# Editing a minibinder against a Streptomyces peptidase inhibitor

The target is a peptidase inhibitor family I36 protein from Streptomyces.

Target sequence: MASPENARPRWKTRLAPLGVAAAAVLSMTGAQPAAADTQGSTCPYPYVCFYNSLDYYGTYFQRYRDVTSTYQSVPARSGYLTVVNTRNDDVAYVRYIFNGQTQVQCMRPGTSFGVTNGRATGIRISSSSTC

Starting binder sequence: MTEEERRAIKNWAEILLEILEANIRGEQVSLEVMKKYHKAYANPVVKSYAERKLGPDLHSMPDEELARRLKEILKELDQ

Backbone model:
Amino acid sequence: MASPENARPRWKTRLAPLGVAAAAVLSMTGAQPAAADTQGSTCPYPYVCFYNSLDYYGTYFQRYRDVTSTYQSVPARSGYLTVVNTRNDDVAYVRYIFNGQTQVQCMRPGTSFGVTNGRATGIRISSSSTC
Amino acid sequence: MTEEERRAIKNWAEILLEILEANIRGEQVSLEVMKKYHKAYANPVVKSYAERKLGPDLHSMPDEELARRLKEILKELDQ
């Protein structure tokens, strides 16, 4: 009545080999590279990624990581707009057109938003962590 | 369907509905919710059910239509 022999150790890497910064290891570890395991998230940290669908499992059409004082241009795409902000401490201002009017979404760190028939025109990542 | 399977399917539908309703309201969704969705949908029982009920391209469906379909599914699962 015992069968503990089948534990398939499927984890990318032995965190133990990183004992170099034990305190740092403990403080950041458990947080596995969730991005590496995301079976549907393709946006790598620390990017802001733009998708032409709800599908955050698919391929983004553009990504950005630089903090800038002015808006960077986003290639035009019609249809569905999804934006993912993977940053931990920076907001991202997304400028887009919806119903013929310019809108700005201030995206908090660690969020996404989606809008049918939104067309992104600009992105500006700020060093501020709050909108 | 087992109770375990029913709970997994219900969990998936509830998370996706949360995402869709936030999108419809123009609101942001935390990436933690997004990660929970991916984990829920990775379950083979859930994925098979979702594709059978809604089709393999369910994530391309307009948000309002998909939300309506998910509400119907949740009602059936409470049966």

Nothing here was measured: all structures and binding effects are computational predictions.

## Glycine in place of Leu31

Problem: Leu31, in the binder's second helix, rests against target Val84, Gly110 and Thr111 and shares a backbone hydrogen bond with Gly110. Is a variant with glycine here a better binder than the starting sequence?

Solution: No, they are predicted to be on par, so the starting sequence remains the parent. Gly31 makes no lasting contact, but the binder shifts and its Glu27 gains a backbone hydrogen bond to target Thr116, which may offset the loss.

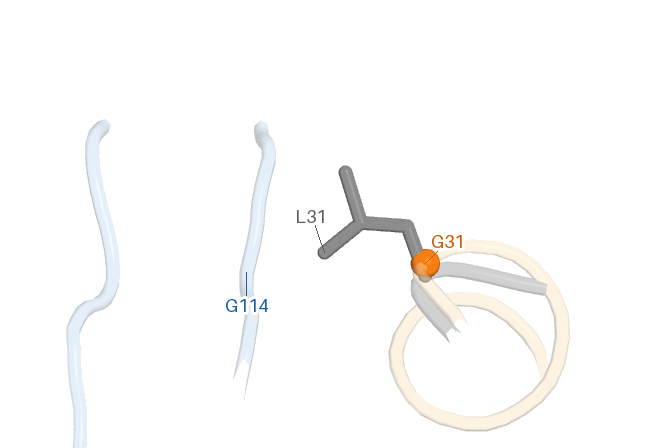
Glycine in place of Leu31 near target Gly114, with the parent overlaid on the new pose (old side chain gray, new orange, target residues blue). Only one of the repeated predictions is pictured each time, with dashes for its possible hydrogen bonds; the text counts only contacts that most of the models share.

## Arginine in place of Lys35

Problem: Lys35, in the binder's second helix, has no stable contact with the target. Claim: the arginine variant binds better than the parent sequence. Agree or disagree?

Solution: Agree, it is predicted to bind far better, and it becomes the parent sequence. Arg35 lies against target Gln39. Its longer reach and broad guanidinium group probably let it meet a polar surface that lysine does not hold.

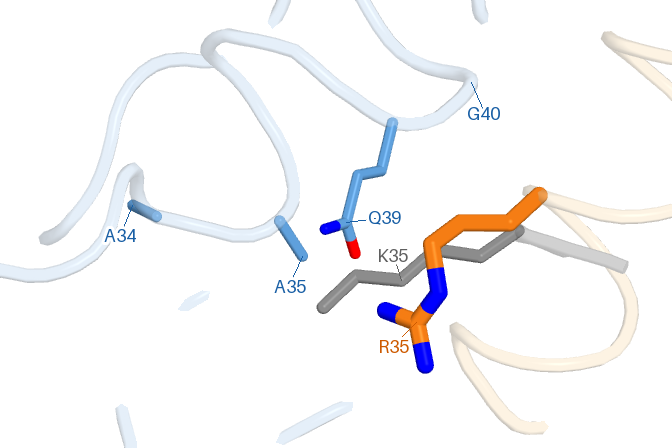
Arginine in place of Lys35, with target Ala34, Ala35, Gln39 and Gly40.

## Glutamine in place of Ser60

Problem: Binder loop residue Ser60 only grazes target Asn52 and Ser53. Does binding get worse or better with glutamine here?

Solution: Most likely neither, by the prediction, and the edit is set aside. The pose shifts, yet Gln60 still only brushes the same two residues, so its extra length seems to add little.

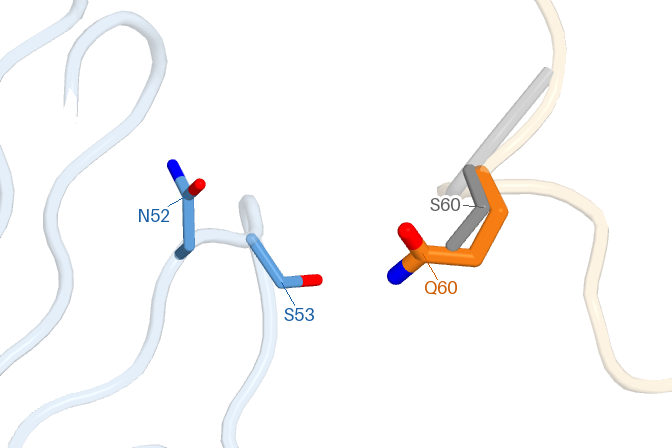
Glutamine in place of Ser60 near target Asn52 and Ser53, with the parent overlaid on the new pose.

## Isoleucine in place of Asn23, prolines in place of Gln28 and Val29

Problem: Asn23, in the binder's first helix, hydrogen-bonds to target Tyr80 and the Gly114 backbone. In the following loop, Gln28 bonds to target Thr111 and the backbones of Cys106 and Arg108, while Val29 pairs backbones with target Ser112. What is the expected affinity change with isoleucine at 23 and proline at both loop positions?

Solution: A large decrease, so the parent sequence stays. No reliable binding pose emerges. Proline lacks an amide hydrogen and restricts the backbone, which could spoil pairing with the target strand, but the three edits cannot be judged separately.

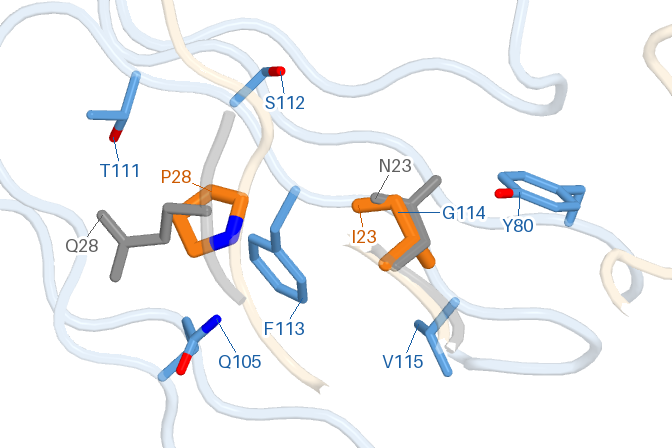
Proline in place of Gln28 and isoleucine in place of Asn23, laid on the parent's pose near target Tyr80, Gln105 and Thr111 through Val115.

## Valine in place of Leu20

Problem: Leu20, in the binder's first helix, lightly touches target Leu54. Does valine here improve or worsen binding?

Solution: It worsens predicted binding greatly and is dropped. Val20 skims target Tyr80 instead. Such faint contacts do not explain the loss; the shorter, beta-branched valine may support the helix or its packing less well.

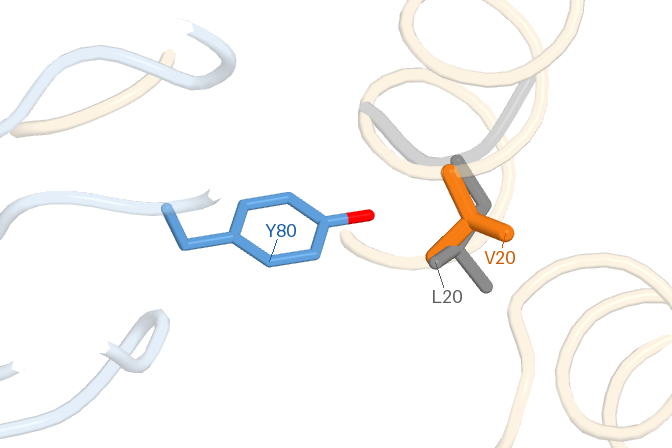
Valine in place of Leu20 near target Tyr80, with the parent overlaid on the new pose.

## Phenylalanine in place of Gln28

Problem: Binder Gln28 lies against target Met107 and Thr111 while hydrogen-bonding to Cys106, Arg108 and Thr111. Is the phenylalanine version a better binder than the parent sequence?

Solution: No, it is predicted to be much poorer and is not kept. The variant cannot be placed on the target with confidence. A bulky ring cannot supply the amide's hydrogen bonds, which this site probably needs.

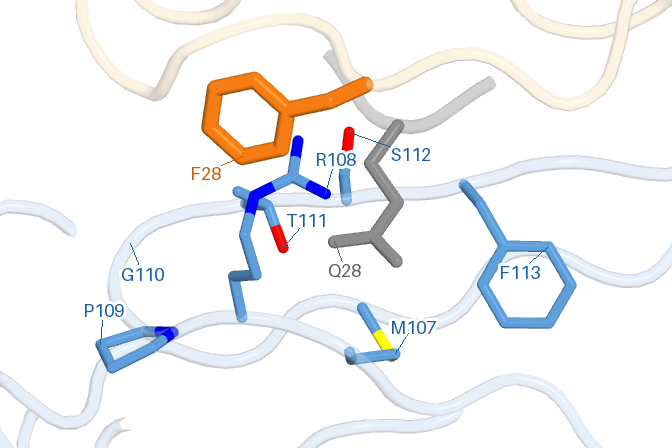
Phenylalanine in place of Gln28, laid on the parent's pose beside target Met107 through Phe113.

## Leucine in place of Arg35

Problem: Binder Arg35 leans on target Gln39. Claim: the leucine variant binds better than the parent sequence. Agree or disagree?

Solution: Disagree; it is modelled to bind far worse, and arginine stays. No dependable pose is found. Since lysine also trails arginine, neither hydrophobicity nor positive charge alone seems enough; reach and the guanidinium group may both matter.

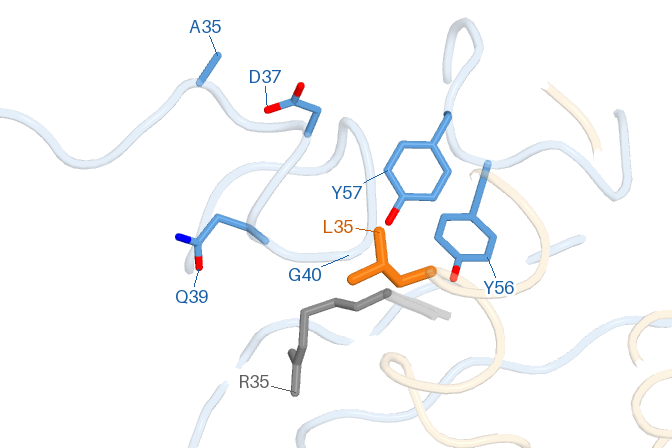
Leucine in place of Arg35, with target Asp37, Gln39, Tyr56 and Tyr57.

## Isoleucine in place of His38

Problem: His38, in the binder's second helix, sits against target Gly40 and Tyr57. Does binding get worse or better with isoleucine here?

Solution: Much worse, the prediction says, so histidine is retained. The variant's placement is uncertain. A flat, polar imidazole may fit beside the tyrosine in a way that a branched aliphatic group cannot.

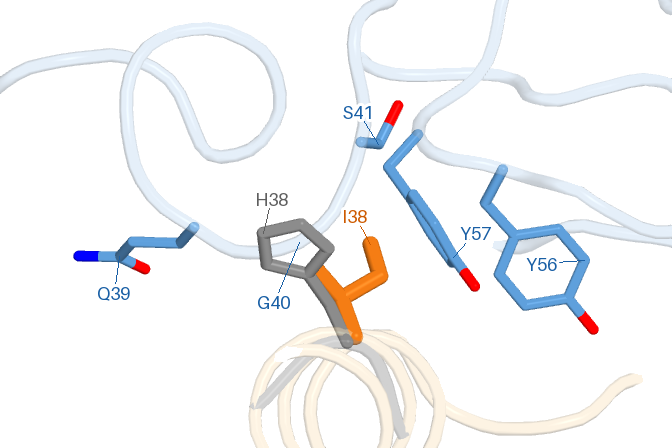
Isoleucine in place of His38, laid on the parent's pose near target Gly40, Tyr56 and Tyr57.

## Aspartate in place of Asn23, phenylalanine in place of Leu31, serine in place of Pro62

Problem: Binder Asn23 bonds to target Tyr80 and Gly114, Leu31 meets target Gly110 and Thr111, and loop residue Pro62 rests on target Thr116. What is the expected affinity change with aspartate, phenylalanine and serine, respectively?

Solution: A large decrease, and none of the edits is kept. There is no trustworthy pose to inspect. A charge near the target backbone, crowding at 31 or a looser loop could each contribute.

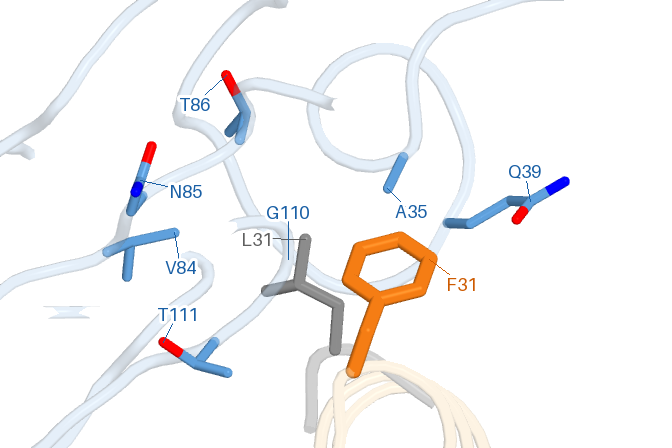
Phenylalanine in place of Leu31, laid on the parent's pose near target Val84, Thr86, Gly110 and Thr111.

## Valine in place of Gln28

Problem: Binder Gln28 reaches the backbone of target Cys106 and Arg108 and also contacts Met107 and Thr111. Does valine here improve or worsen binding?

Solution: It sharply worsens computed binding, so glutamine stays. The binder shifts, Val28 settles against target Phe98, and binder Asp63 stops packing against target Tyr80. Losing the amide's hydrogen bonds apparently frees the loop from its site.

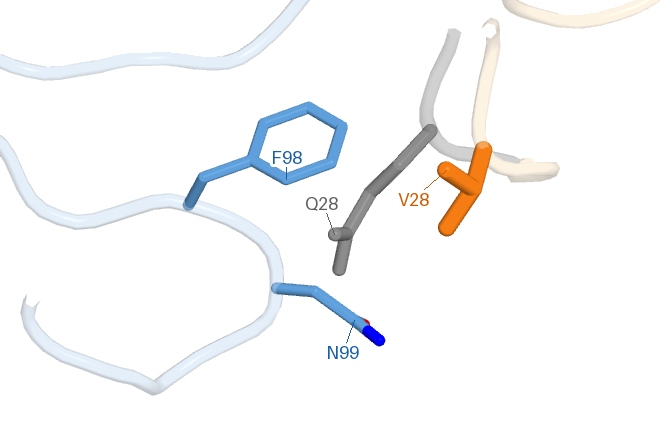
Valine in place of Gln28 near target Phe98 and Asn99, with the parent overlaid on the new pose.

## Serine in place of Asp63

Problem: Asp63, in the binder's fourth helix, hydrogen-bonds to target Tyr80 and Thr116 and presses against Tyr80. Is the serine version a better binder than the parent sequence?

Solution: Yes, it is predicted to be better, and Ser63 joins Arg35 in the parent sequence. Serine keeps the hydrogen bonds, including one from its backbone to Thr116, without the Tyr80 packing. Binder Gly26 gains a backbone bond to target Gln105, and binder Gln28 now also packs against target Arg108. A small neutral hydroxyl may serve here without the cost of partly burying a charge.

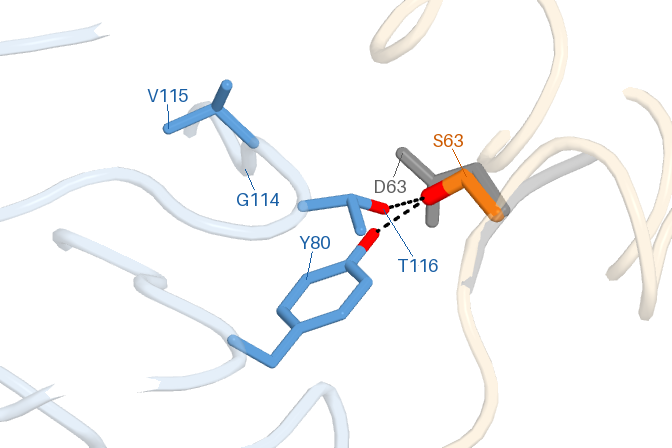
Serine in place of Asp63, with target Tyr80, Gly114, Val115 and Thr116.

## Glutamine in place of Asn23, glutamate in place of Leu31, asparagine in place of His59

Problem: Binder Asn23 bonds to target Tyr80 and Gly114, and Leu31 touches target Gln39, Gly110 and Thr111. Binder loop residue His59 lies against target Leu54 and Asp55, pairing backbones with Leu54. Claim: glutamine, glutamate and asparagine, respectively, make a better binder. Agree or disagree?

Solution: Disagree; predicted binding is far worse, and the parent sequence stands. No convincing pose forms. Burying glutamate or removing the histidine ring might be costly, but no single edit can be blamed.

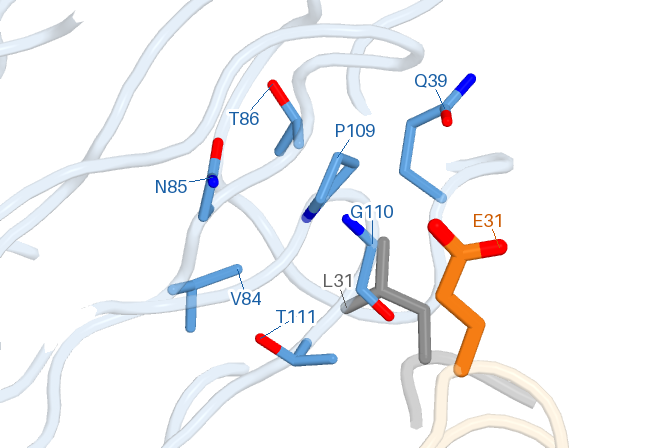
Glutamate in place of Leu31, laid on the parent's pose near target Gln39, Val84, Gly110 and Thr111.

## Histidine in place of Asn23, methionine in place of Gln28, glutamine in place of Val29

Problem: Binder Asn23 bonds to target Tyr80 and Gly114, Gln28 to target Cys106, Arg108 and Thr111, and Val29 to target Ser112. Does binding get worse or better with histidine, methionine and glutamine, respectively?

Solution: Far worse, as modelled, and the variant is discarded. His23 keeps the Tyr80 bond but loses the one to Gly114, and Gln29 preserves the backbone pairing. Met28 packs against target Met107, Arg108 and Thr111 without hydrogen bonds. Binder Gly26 and Pro62 lose their contacts with target Gln105 and Thr116. The missing amide at 28 is a plausible cause, given the single edits there, though this variant does not isolate it.

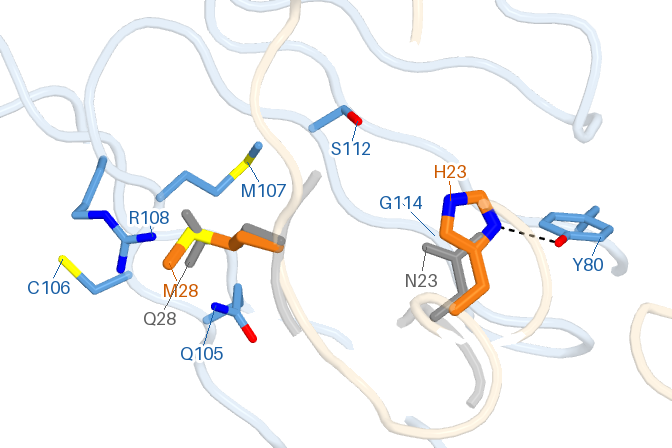
Methionine in place of Gln28 and histidine in place of Asn23, with target Tyr80, Cys106, Met107, Arg108 and Gly114.

## Alanine in place of Ser30

Problem: Binder loop residue Ser30 makes only glancing contact with target Gly110 and Thr111. What is the expected affinity change with alanine?

Solution: A large decrease, so serine stays. Ala30 brushes only Gly110. Binder His38 gains contact with target Gly40, but binder Gly26 and Met34 lose backbone bonds to target Gln105 and Tyr56, and Gln28 loses its packing against target Arg108. The serine hydroxyl may cap the second helix and so position its neighbours.

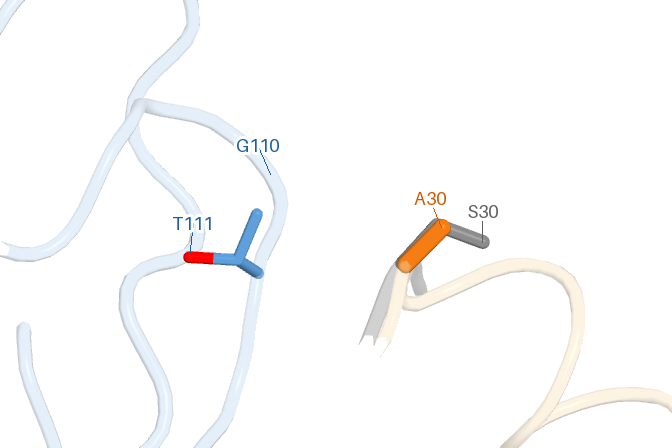
Alanine in place of Ser30, with target Gly110 and Thr111.

## Phenylalanine in place of Asn23, glutamine in place of Ser60, serine in place of Asp78

Problem: Binder Asn23 bonds to target Tyr80 and Gly114, Ser60 grazes target Asn52 and Ser53, and Asp78, in the fourth helix, has no lasting target contact. Do phenylalanine, glutamine and serine, respectively, improve or worsen binding?

Solution: They improve predicted binding, and all three enter the parent sequence. Phe23 trades hydrogen bonds for packing against target Leu54, Ser112, Phe113 and Gly114. Gln60 rests on target Ser53, while Ser78 makes no steady contact. Binder Leu16 and Leu31 gain contacts with target Leu54 and Thr86, although Gln28 loses its packing against target Arg108 and Met34 its bond to target Tyr56. The ring may help by covering a hydrophobic patch, but the gain belongs to the three edits together.

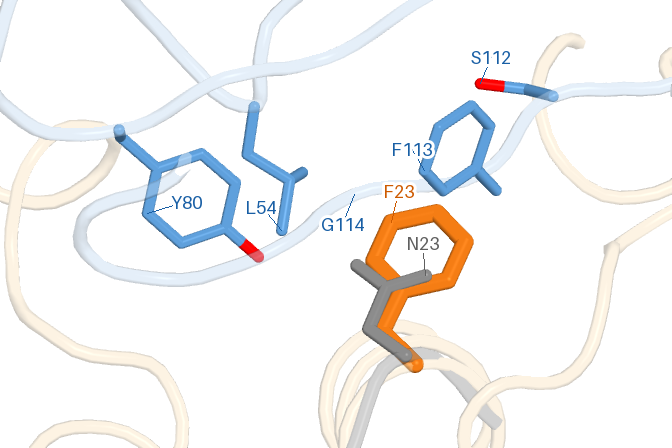
Phenylalanine in place of Asn23, with target Leu54, Tyr80, Ser112, Phe113 and Gly114.

## Alanine in place of Phe23

Problem: Binder Phe23 covers target Leu54, Ser112, Phe113 and Gly114. Is the alanine version a better binder than the parent sequence?

Solution: No, it is predicted to be poorer, and phenylalanine stays. Ala23 reaches only Gly114. This single edit supports the inference that the ring's broad packing contributes.

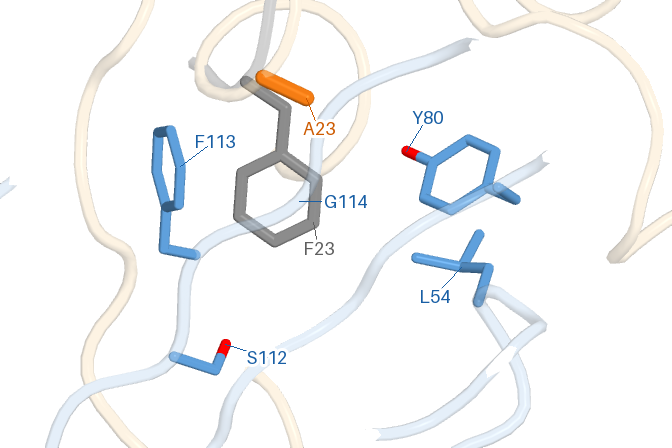
Alanine in place of Phe23, with target Leu54, Tyr80, Ser112, Phe113 and Gly114.

## What the target wants from a binder

The best design carries phenylalanine in place of Asn23, arginine in place of Lys35, glutamine in place of Ser60, and serines in place of Asp63 and Asp78. It is predicted to bind far better than the start, with a confidently modelled interface.

Final binder sequence: MTEEERRAIKNWAEILLEILEAFIRGEQVSLEVMRKYHKAYANPVVKSYAERKLGPDLHQMPSEELARRLKEILKELSQ

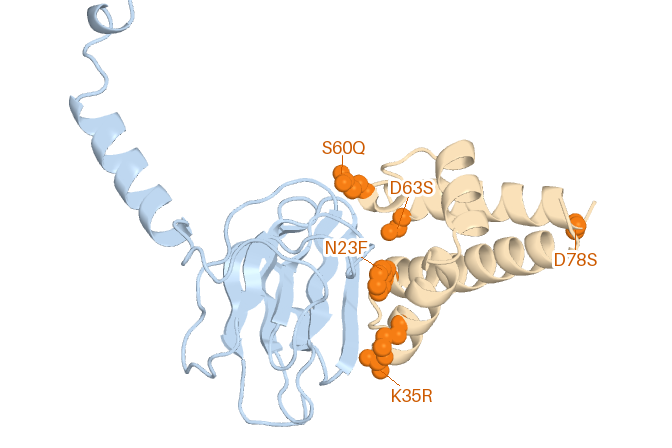
The whole final complex, with the target pale blue, the binder pale orange and side chains that differ from the start as orange spheres.

The predictions favor a binder loop hydrogen-bonded along target Cys106 to Ser112. Binder Gln28 supplies the amide, Val29 and Leu31 supply backbone bonds, and Ser30 probably holds the local shape. Nearby, they favor an aromatic ring at binder position 23, which joins Leu16 and Leu20 around target Leu54.

On the binder's second helix, Met34 and His38 meet target Tyr56 and Tyr57. Arginine is strongly preferred to lysine or leucine at 35, although its contact with target Gln39 does not persist in the final model. Further along the binder, His59 pairs backbones with target Leu54, and a small neutral hydroxyl at 63 suits target Tyr80 and Thr116. Neither Gln60 nor Ser78 is shown to help alone.

The predictions disfavor hydrophobic replacements for binder Gln28, beta-branched residues at 20 and 38, and possibly prolines in the paired loop. They also favor leaving Leu20 and Ser30 intact: a residue that scarcely meets the target can still be costly to change.